# Fitting a nanobody to a tryptophan-rich helical surface

How do we cover a surface where large, flat tryptophan rings lie among small polar side chains and charges? The rings invite close hydrophobic packing, while their neighbours need water or a polar partner. That is the problem posed by our target, a reverse transcriptase zinc-binding domain-containing protein from Brachypodium distachyon. All the structures and binding effects we discuss are computed, and none is measured.

The target sequence: MDEDINHLMLGCVVSRQIWFSVLDRWEKREWVPGALSTMADWWPSLDAGGRKNRRNLNTAVTLVCWSIWKHRNAVVFDGATPSVSQVLRVISQEGDAWPRQRAS

The starting nanobody: QVQLQESGGGLVQAGGSLRLSCTTSGLTDDNYIISWFRQAPGEEREFVGAILVLFGGLDYADSVKGRFTISRDNAKNTFYLQMNSLKTEDTAVYYCAALRIIVDGKIEMLYYWGQGTQVTVSS

Folding the sequences together gives this model.
């Protein structure tokens, strides 16, 4: 039960590869976390440029974190093989769905 | 202070249904994941399913897909685990947990756990 969330979300090799791919697409490579980054320091350091942009950024970061977390559960509990490409695929699919759930 | 309390456990025959509740307090927004885990005697805790509360995203372990459903009471901070088609292998103590997701530079992500509720499925 004592999981290191900072390692899971930011520090491990799979997660850093996911963040690199996502942040490269966002044209924000300077935001890529390091192996020792923490959620408490890293997330606030992202400059969204305003309140509305900050809400959108938080939504996108949450989607990535949720997708990493689901993947870890599949690996640990369902025996899935770790896969950066699978997580990126899930992120894209879920990103398309999320605004519709909130818009209802 | 985040607090979680499970309820609704009990004895049920195989093939039956049971609904567990997780009542939450101290969660001031929807930026968290509510998860269900279970632990049978002598086993490690096993992931059952989760809901990403803000957006309603759902995930389930392969062993319970199609049989278990997570939902939320719109009027209350209560989350349900509806368990159908129960098997003796589902016998365990069920825990709810919250993973709080930090928004706008506040507080690191932290797990919060309930105390558990026993589910016993008899043949």
């Amino acid at each position: 039960m004592d999981e290191d969330i900072n390692h899971l979300m930011l520090g491990c090799v799979v997660s850093r590869q996911i963040w690199f791919s996502v942040l490269d697409r966002w044209e924000k490579r300077e935001w890529v976390p390091g192996a020792l980054s923490t959620m408490a320091d890293w997330w606030p350091s992202l400059d969204a440029g305003g309140r509305k942009n900050r809400r959108n950024l938080n939504t996108a970061v949450t989607l990535v974190c949720w997708s990493i977390w689901k993947h870890r559960n599949a690996v640990v509990f369902d025996g899935a093989t770790p896969s950066v490409s699978q997580v990126l695929r899930v992120i894209s699919q879920e990103g398309d769905a999320w605004p519709r759930q909130r818009a209802s | 202070q985040v607090q979680l309390q499970e309820s609704g456990g009990g004895l049920v025959q195989a093939g039956g249904s049971l609904r567990l509740s997780c009542t939450t307090s101290g969660l001031t927004d929807d930026n968290y994941i509510i998860s269900w885990f279970r632990q049978a005697p002598g086993e490690e805790r096993e992931f059952v399913g989760a809901i990403l509360v803000l957006f309603g995203g759902l995930d389930y372990a392969d062993s319970v897909k199609g049989r278990f459903t997570i939902s939320r009471d719109n009027a209350k901070n209560t989350f349900y685990l509806q368990m159908n088609s129960l098997k003796t292998e589902d016998t365990a103590v069920y825990y709810c947990a919250a993973l709080r997701i930090i928004v706008d530079g506040k507080i690191e992500m932290l797990y919060y756990w309930g105390q558990g509720t026993q589910v016993t499925v008899s043949s």

Numbering runs sequentially along each chain, without an antibody scheme. The nanobody meets the target with its three loops, CDR1, CDR2 and CDR3, and part of its framework. Each variant is made from, and compared with, the best design so far, which we call the working design.

## The loops around target Trp66 and Trp69

We begin with I33L+L99I, which is predicted to bind far worse. Binder Ile33 in CDR1 rests against target Trp66 and Trp69, and binder Leu99 in CDR3 against target Ile5. The variant has no reliable placement, so its contacts are unknown. Both substitutions only move a branch point, which suggests that shape matters as well as hydrophobicity.

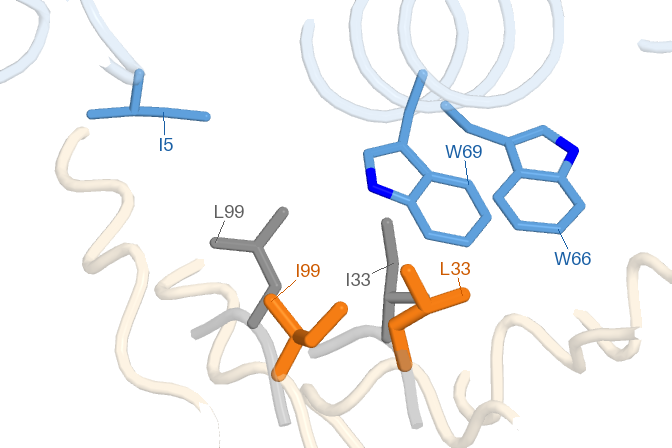
I33L+L99I near target Ile5, Trp66 and Trp69, with old side chains gray, new ones orange and target residues blue. Each close-up shows one of several predicted models, with close polar atoms joined by dashes; the description keeps to bonds found in a majority of the models.

With V103I+Y111D, predicted affinity decreases sharply. In the working design's CDR3, Val103 touches target Asn58 and Tyr111 hydrogen-bonds to target Trp69. No dependable complex emerges for the variant. Trading a ring for a carboxylate beside tryptophan is plausibly costly, though the larger isoleucine may contribute.

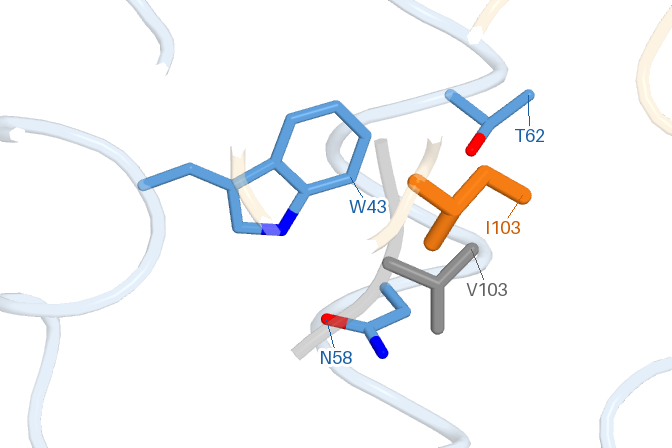
V103I beside target Trp43, Asn58 and Thr62.

G57L gives a poorer predicted binder. Binder Gly57 in CDR2 only grazes target Trp66, and the leucine version cannot be positioned with confidence. Perhaps a branched, oily side chain fits badly at this edge, but the contacts do not tell us.

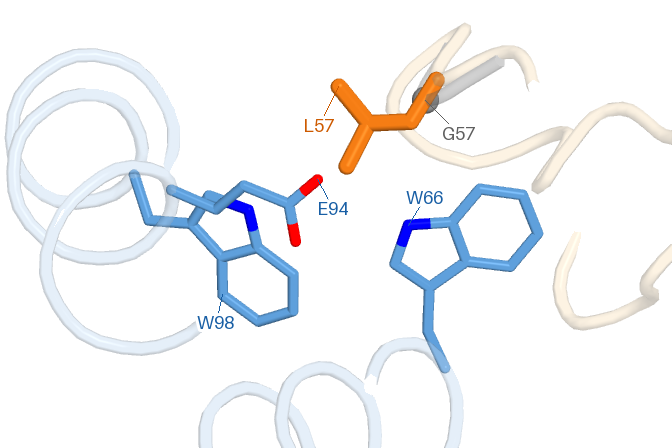
G57L beside target Trp66, Glu94 and Trp98.

For I33R+Y111S, predicted affinity is far lower. Binder Ile33 and Tyr111 both meet target Trp69, and the variant finds no convincing pose. It puts a charge where a hydrocarbon lies against tryptophans and shrinks the tyrosine to a serine, either of which could undo that patch.

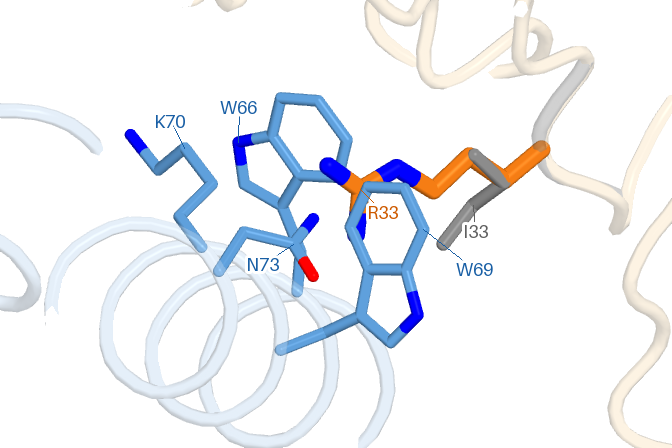
I33R, overlaid on the working design's pose, with target Trp66, Trp69, Lys70 and Asn73.

A50R+I51P+D104E is predicted to bind much worse. Binder Ala50 tucks against target Trp66 and Trp69, while binder Ile51 and Asp104 merely brush target Trp66 and Asn58, respectively. Without a trustworthy new pose, we can only suspect that arginine overfills the alanine's space or that proline distorts the strand entering CDR2.

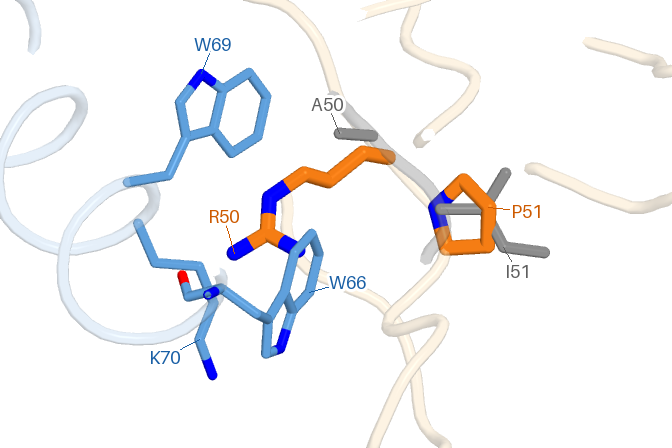
A50R+I51P, overlaid on the working design's pose, with target Trp66, Trp69 and Lys70.

Under S35G+F55L, predicted affinity decreases. Binder Ser35 in CDR1 touches target Trp69, and binder Phe55 in CDR2 lies against target Thr59, Trp98 and Arg102. Both substitutions remove atoms, so lost packing is a reasonable guess, although the variant's placement is uncertain.

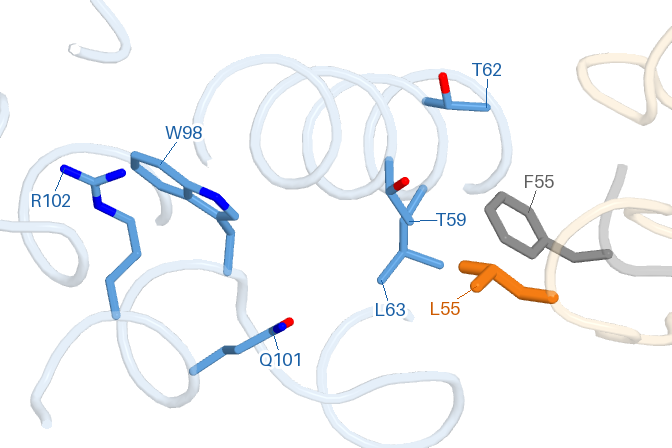
F55L among target Thr59, Leu63, Trp98 and Arg102.

S35N+L99R+I101V is a far poorer predicted binder. The original binder residues touch target Trp69, Ile5 and Trp43, respectively, and their replacements cannot be located reliably. Arginine seems an awkward partner for target Ile5, but we cannot separate it from the other substitutions.

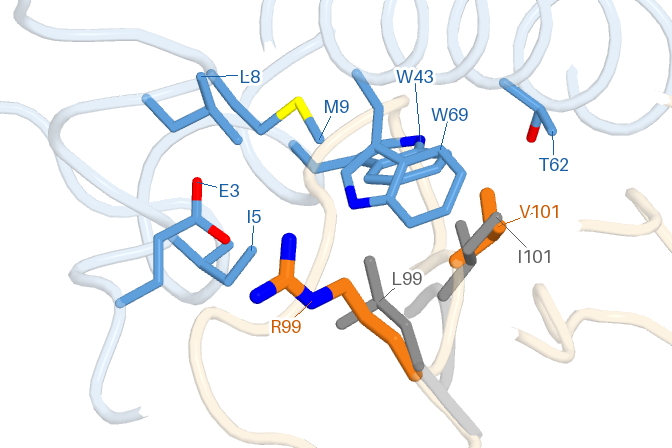
L99R+I101V, overlaid on the working design's pose, with target Ile5, Met9, Trp43 and Trp69.

With I33L+L52Q+I101P, predicted affinity is much lower. Binder Leu52 in CDR2 sits among target Thr62, Trp66 and Trp98, and binder Ile33 and Ile101 also face tryptophans. No clear pose results. A polar amide, altered branching and a constrained CDR3 backbone could each disturb this packing. Our working design is still the starting sequence.

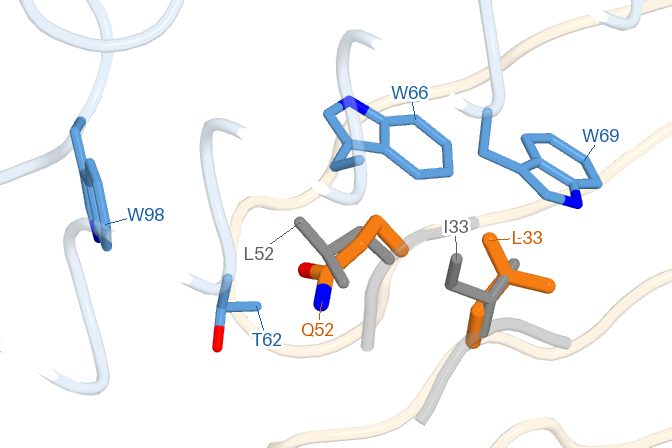
I33L+L52Q with target Thr62, Trp66, Trp69 and Trp98.

## The rim around target Asn58 and Thr62

Next comes N31Y+I51M+I101L, and predicted affinity increases greatly. Binder Asn31 in CDR1 has no stable partner, whereas Tyr31 reaches target Asn58. Binder residue 101 shifts from target Trp43 to Thr62, and binder Ile102 takes up the contact with that tryptophan. Binder Met51, like the isoleucine, hardly meets target Trp66. The tyrosine ring plausibly extends the interface, though this variant alone cannot assign credit. All three substitutions enter the working design.

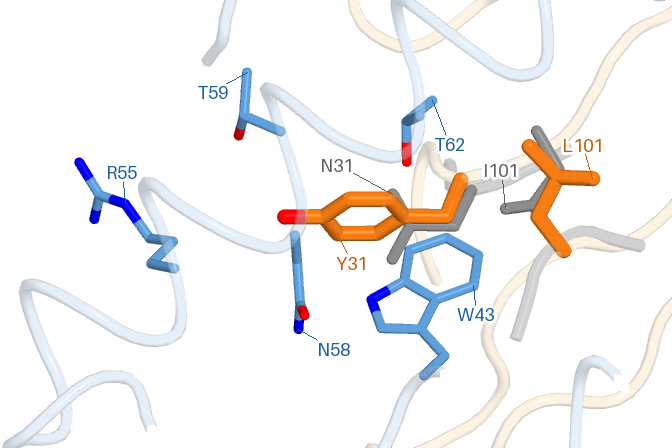
N31Y+I101L with target Trp43, Asn58, Thr59 and Thr62.

F55R is predicted to bind better. Binder Phe55 lies against target Thr59 and Trp98, while the arginine leans on target Leu63, and binder Leu101 now reaches target Trp43. Arginine can pack with its hydrocarbon stem and leave its charge exposed, which may suit a rim near target Glu94 and Asp96, although no salt bridge appears here. We keep it.

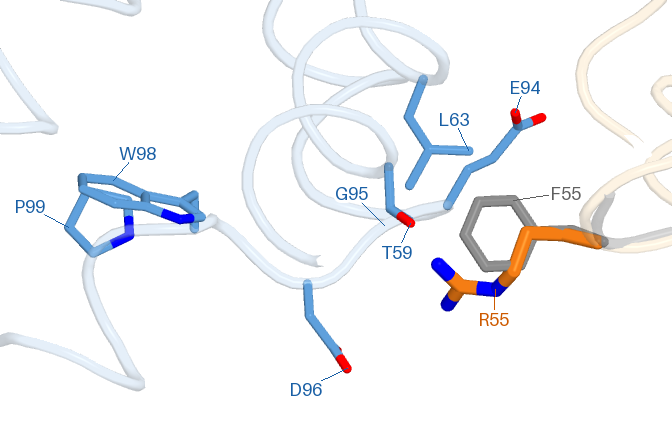
F55R near target Thr59, Leu63, Glu94, Asp96 and Trp98.

Y31N+L52I makes a much poorer predicted binder. In the working design, Tyr31 covers target Asn58 and Thr62, and Leu52 meets target Trp66. The variant has no well-defined pose. Either losing the ring or moving the leucine's branch could be responsible.

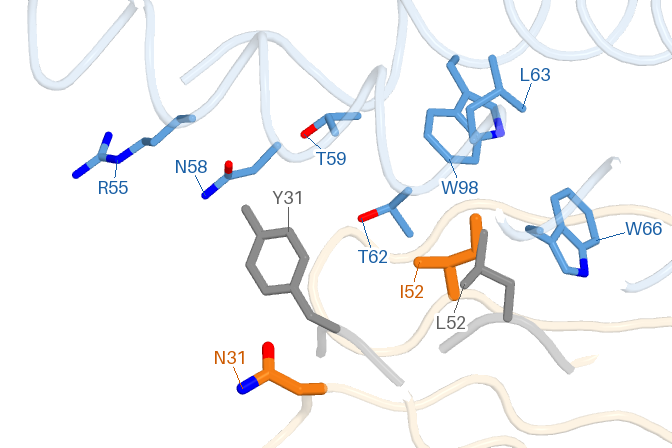
Y31N+L52I with target Asn58, Thr62, Trp66 and Trp98.

## CDR3 between target Ile5 and Trp43

For I107D+Y111F, predicted affinity is higher. Binder Ile107 in CDR3 lies across target Met39, Ala40, Trp43 and Pro44, and aspartate gives all that up, presumably facing water. Binder Phe111 replaces the tyrosine's hydrogen bond with packing against target Ile5 and Trp69.

The neighbours adjust too. Target Trp69 gains binder Phe37 and Leu99 as partners while losing binder Phe47 and Ala50, and binder Met109 leaves target Ile5. Binder Arg55 now forms a salt bridge with target Asp96. This reseating may outweigh the lost packing, but neither substitution is tested alone. Both join the working design.

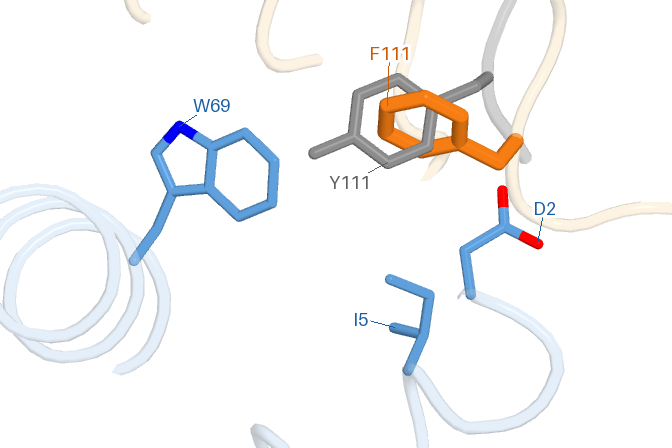
Y111F beside target Asp2, Ile5 and Trp69.

With Y31N+F111Y, predicted affinity decreases steeply. Binder Asn31 loses the tyrosine's hold on target Asn58 and Thr62, while binder Tyr111 retains the phenylalanine's partners. In CDR2, Leu54 leaves target Thr59 and Thr62 and the salt bridge disappears, although binder Leu52 and Arg55 pick up target Trp98. The pattern points more toward position 31 than 111.

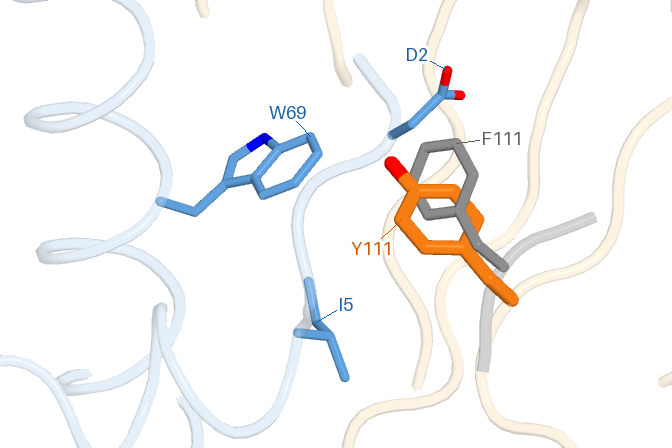
F111Y beside target Asp2, Ile5 and Trp69.

G57N+L101I+L110R leaves predicted affinity about the same. Binder Asn57 settles against target Trp66 and hydrogen-bonds to target Glu94. Binder residue 101 moves from target Trp43 to Thr62 and Cys65, and binder Arg110 keeps little of the leucine's contact with target Ile5. Other gains, including a hydrogen bond from binder Ser35 to target Trp69, accompany losses such as binder Tyr31 and Leu52 leaving target Thr62. These effects may cancel, and we keep the working design unchanged.

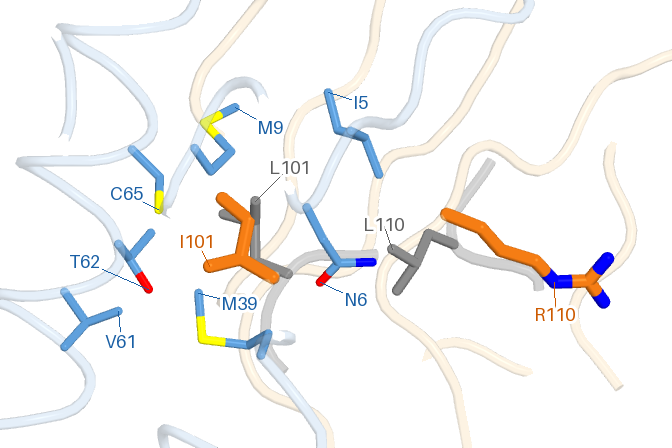
L101I+L110R with target Ile5, Met9, Thr62 and Cys65.

L52M+L101F is predicted to bind far worse. Binder Met52 keeps the leucine's partners, target Thr62 and Trp66, and binder Phe101 adds target Thr62 and Cys65 to Trp43. However, binder Ile102 loses target Trp43 and Asn58, and binder Val103 moves from target Ala40 to Trp43. The larger ring may be displacing its neighbours, though methionine could share the blame.

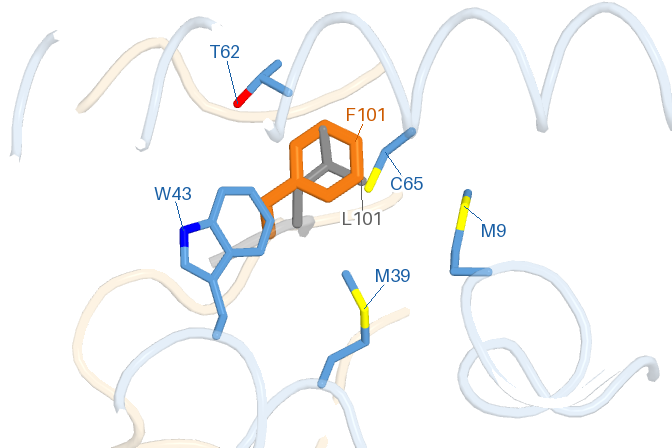
L101F among target Met39, Trp43, Thr62 and Cys65.

## CDR1 and CDR2 along the target helix

With Y31N alone, predicted affinity is far lower. The ring that covers target Asn58 and Thr62 is gone, and the nanobody no longer has a reliable placement. This isolates binder Tyr31 as important to the working design, probably because asparagine is too small to cover that stretch of helix. It could also account for both earlier variants containing Y31N.

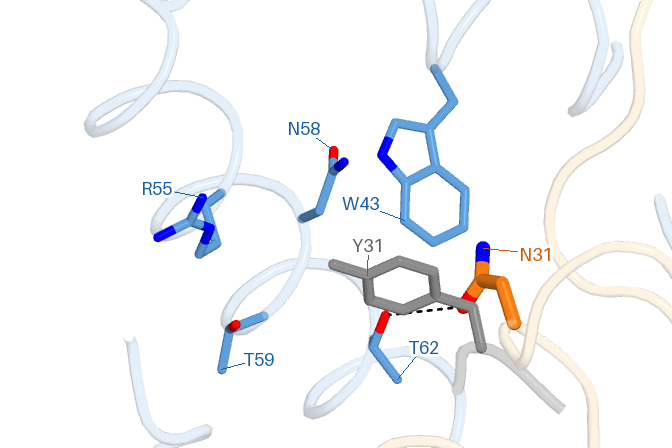
Y31N near target Trp43, Asn58, Thr59 and Thr62.

Y31W+S35Y+L99I is a far poorer predicted binder. Binder Trp31 keeps the tyrosine's partners and adds target Thr59, while binder Ile99 still meets target Ile5 and Trp69. Binder Tyr35 presses on target Trp69, which the serine only skims. Meanwhile binder Phe37 and Phe111 lose that tryptophan, and Phe37 also loses target Phe77. Crowding by the new tyrosine is one plausible reading.

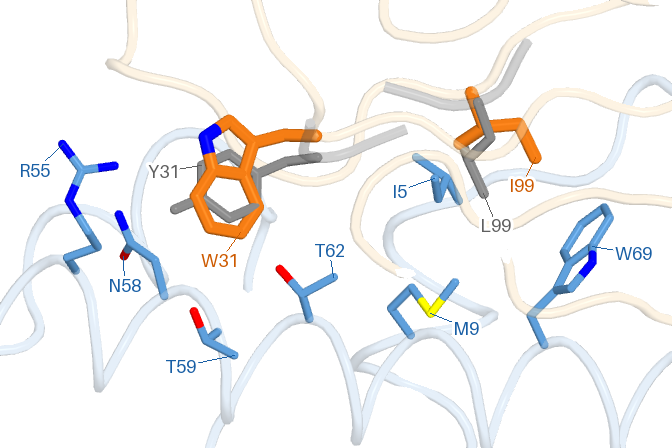
Y31W+L99I with target Ile5, Asn58, Thr59, Thr62 and Trp69.

Under S35F+L54Q+R55K, predicted affinity decreases greatly. In the working design, Ser35 sits just beside target Trp69, Leu54 rests on target Thr59 and Thr62, and Arg55 pairs with target Asp96. The variant's contacts are too uncertain to read. A ring at position 35 may again be too bulky, but the polar glutamine and shorter lysine could also matter.

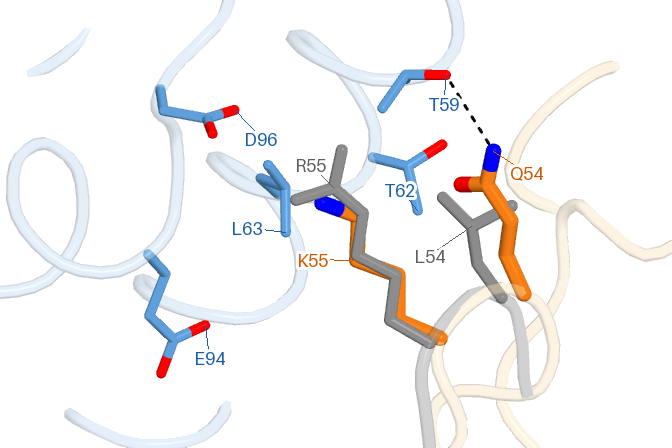
L54Q+R55K with target Thr59, Thr62, Glu94 and Asp96.

L58F+L110D is predicted to bind much worse. Binder residue 58 in CDR2 scarcely reaches target Trp66 with either side chain. In CDR3, Asp110 abandons the leucine's contact with target Ile5, while framework Phe37 gains target Met1. Uncovering Ile5 may cost something, but the Arg110 variant loosens that contact with no net penalty, so the contacts do not fully explain this result.

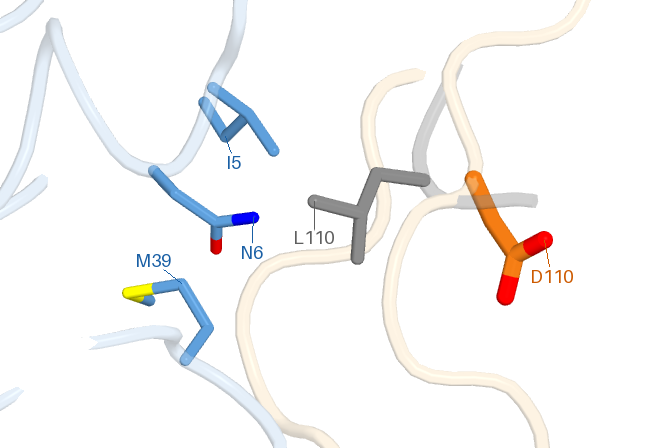
L110D beside target Ile5, Asn6 and Met39.

## The whole interface

The best design overall carries N31Y+I51M+F55R+I101L+I107D+Y111F. It is predicted to bind far better than the starting nanobody, and its interface is modelled with confidence.

Its sequence: QVQLQESGGGLVQAGGSLRLSCTTSGLTDDYYIISWFRQAPGEEREFVGAMLVLRGGLDYADSVKGRFTISRDNAKNTFYLQMNSLKTEDTAVYYCAALRLIVDGKDEMLFYWGQGTQVTVSS

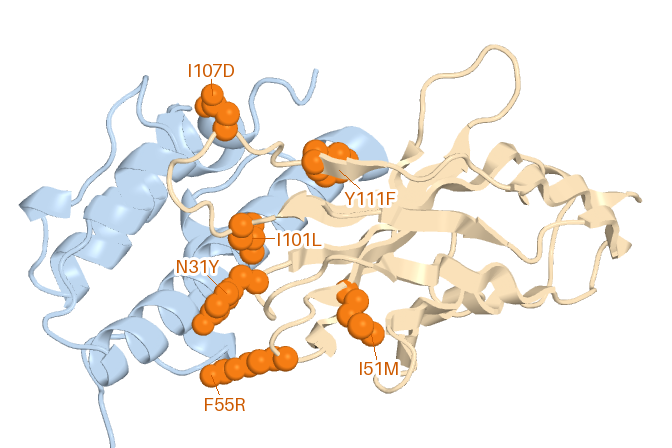
The final complex, with the target pale blue, the binder pale orange and side chains that differ from the start as orange spheres.

So what does this target want? The predictions favor a closely fitted hydrophobic cover over target Trp66, Trp69 and Ile5, supplied by binder Ile33, Ala50, Leu52, Leu99, Leu110 and Phe111, with framework Phe37 and Phe47 against target Phe77. They favor tyrosine at binder position 31, lying over target Asn58 and Thr62, and arginine at binder position 55, near target Asp96. Single substitutions support both choices. Around target Trp43, they favor medium-sized aliphatic side chains at binder positions 101 and 102.

What to avoid is less certain, because most substitutions come in groups. On the binder, the predictions disfavor asparagine at 31 and leucine at 57, along with variants carrying charges at 33, 50, 99 or 111, or rings at 35 or 101. They tend to favor side chains that cover more of the target without crowding the packing around them.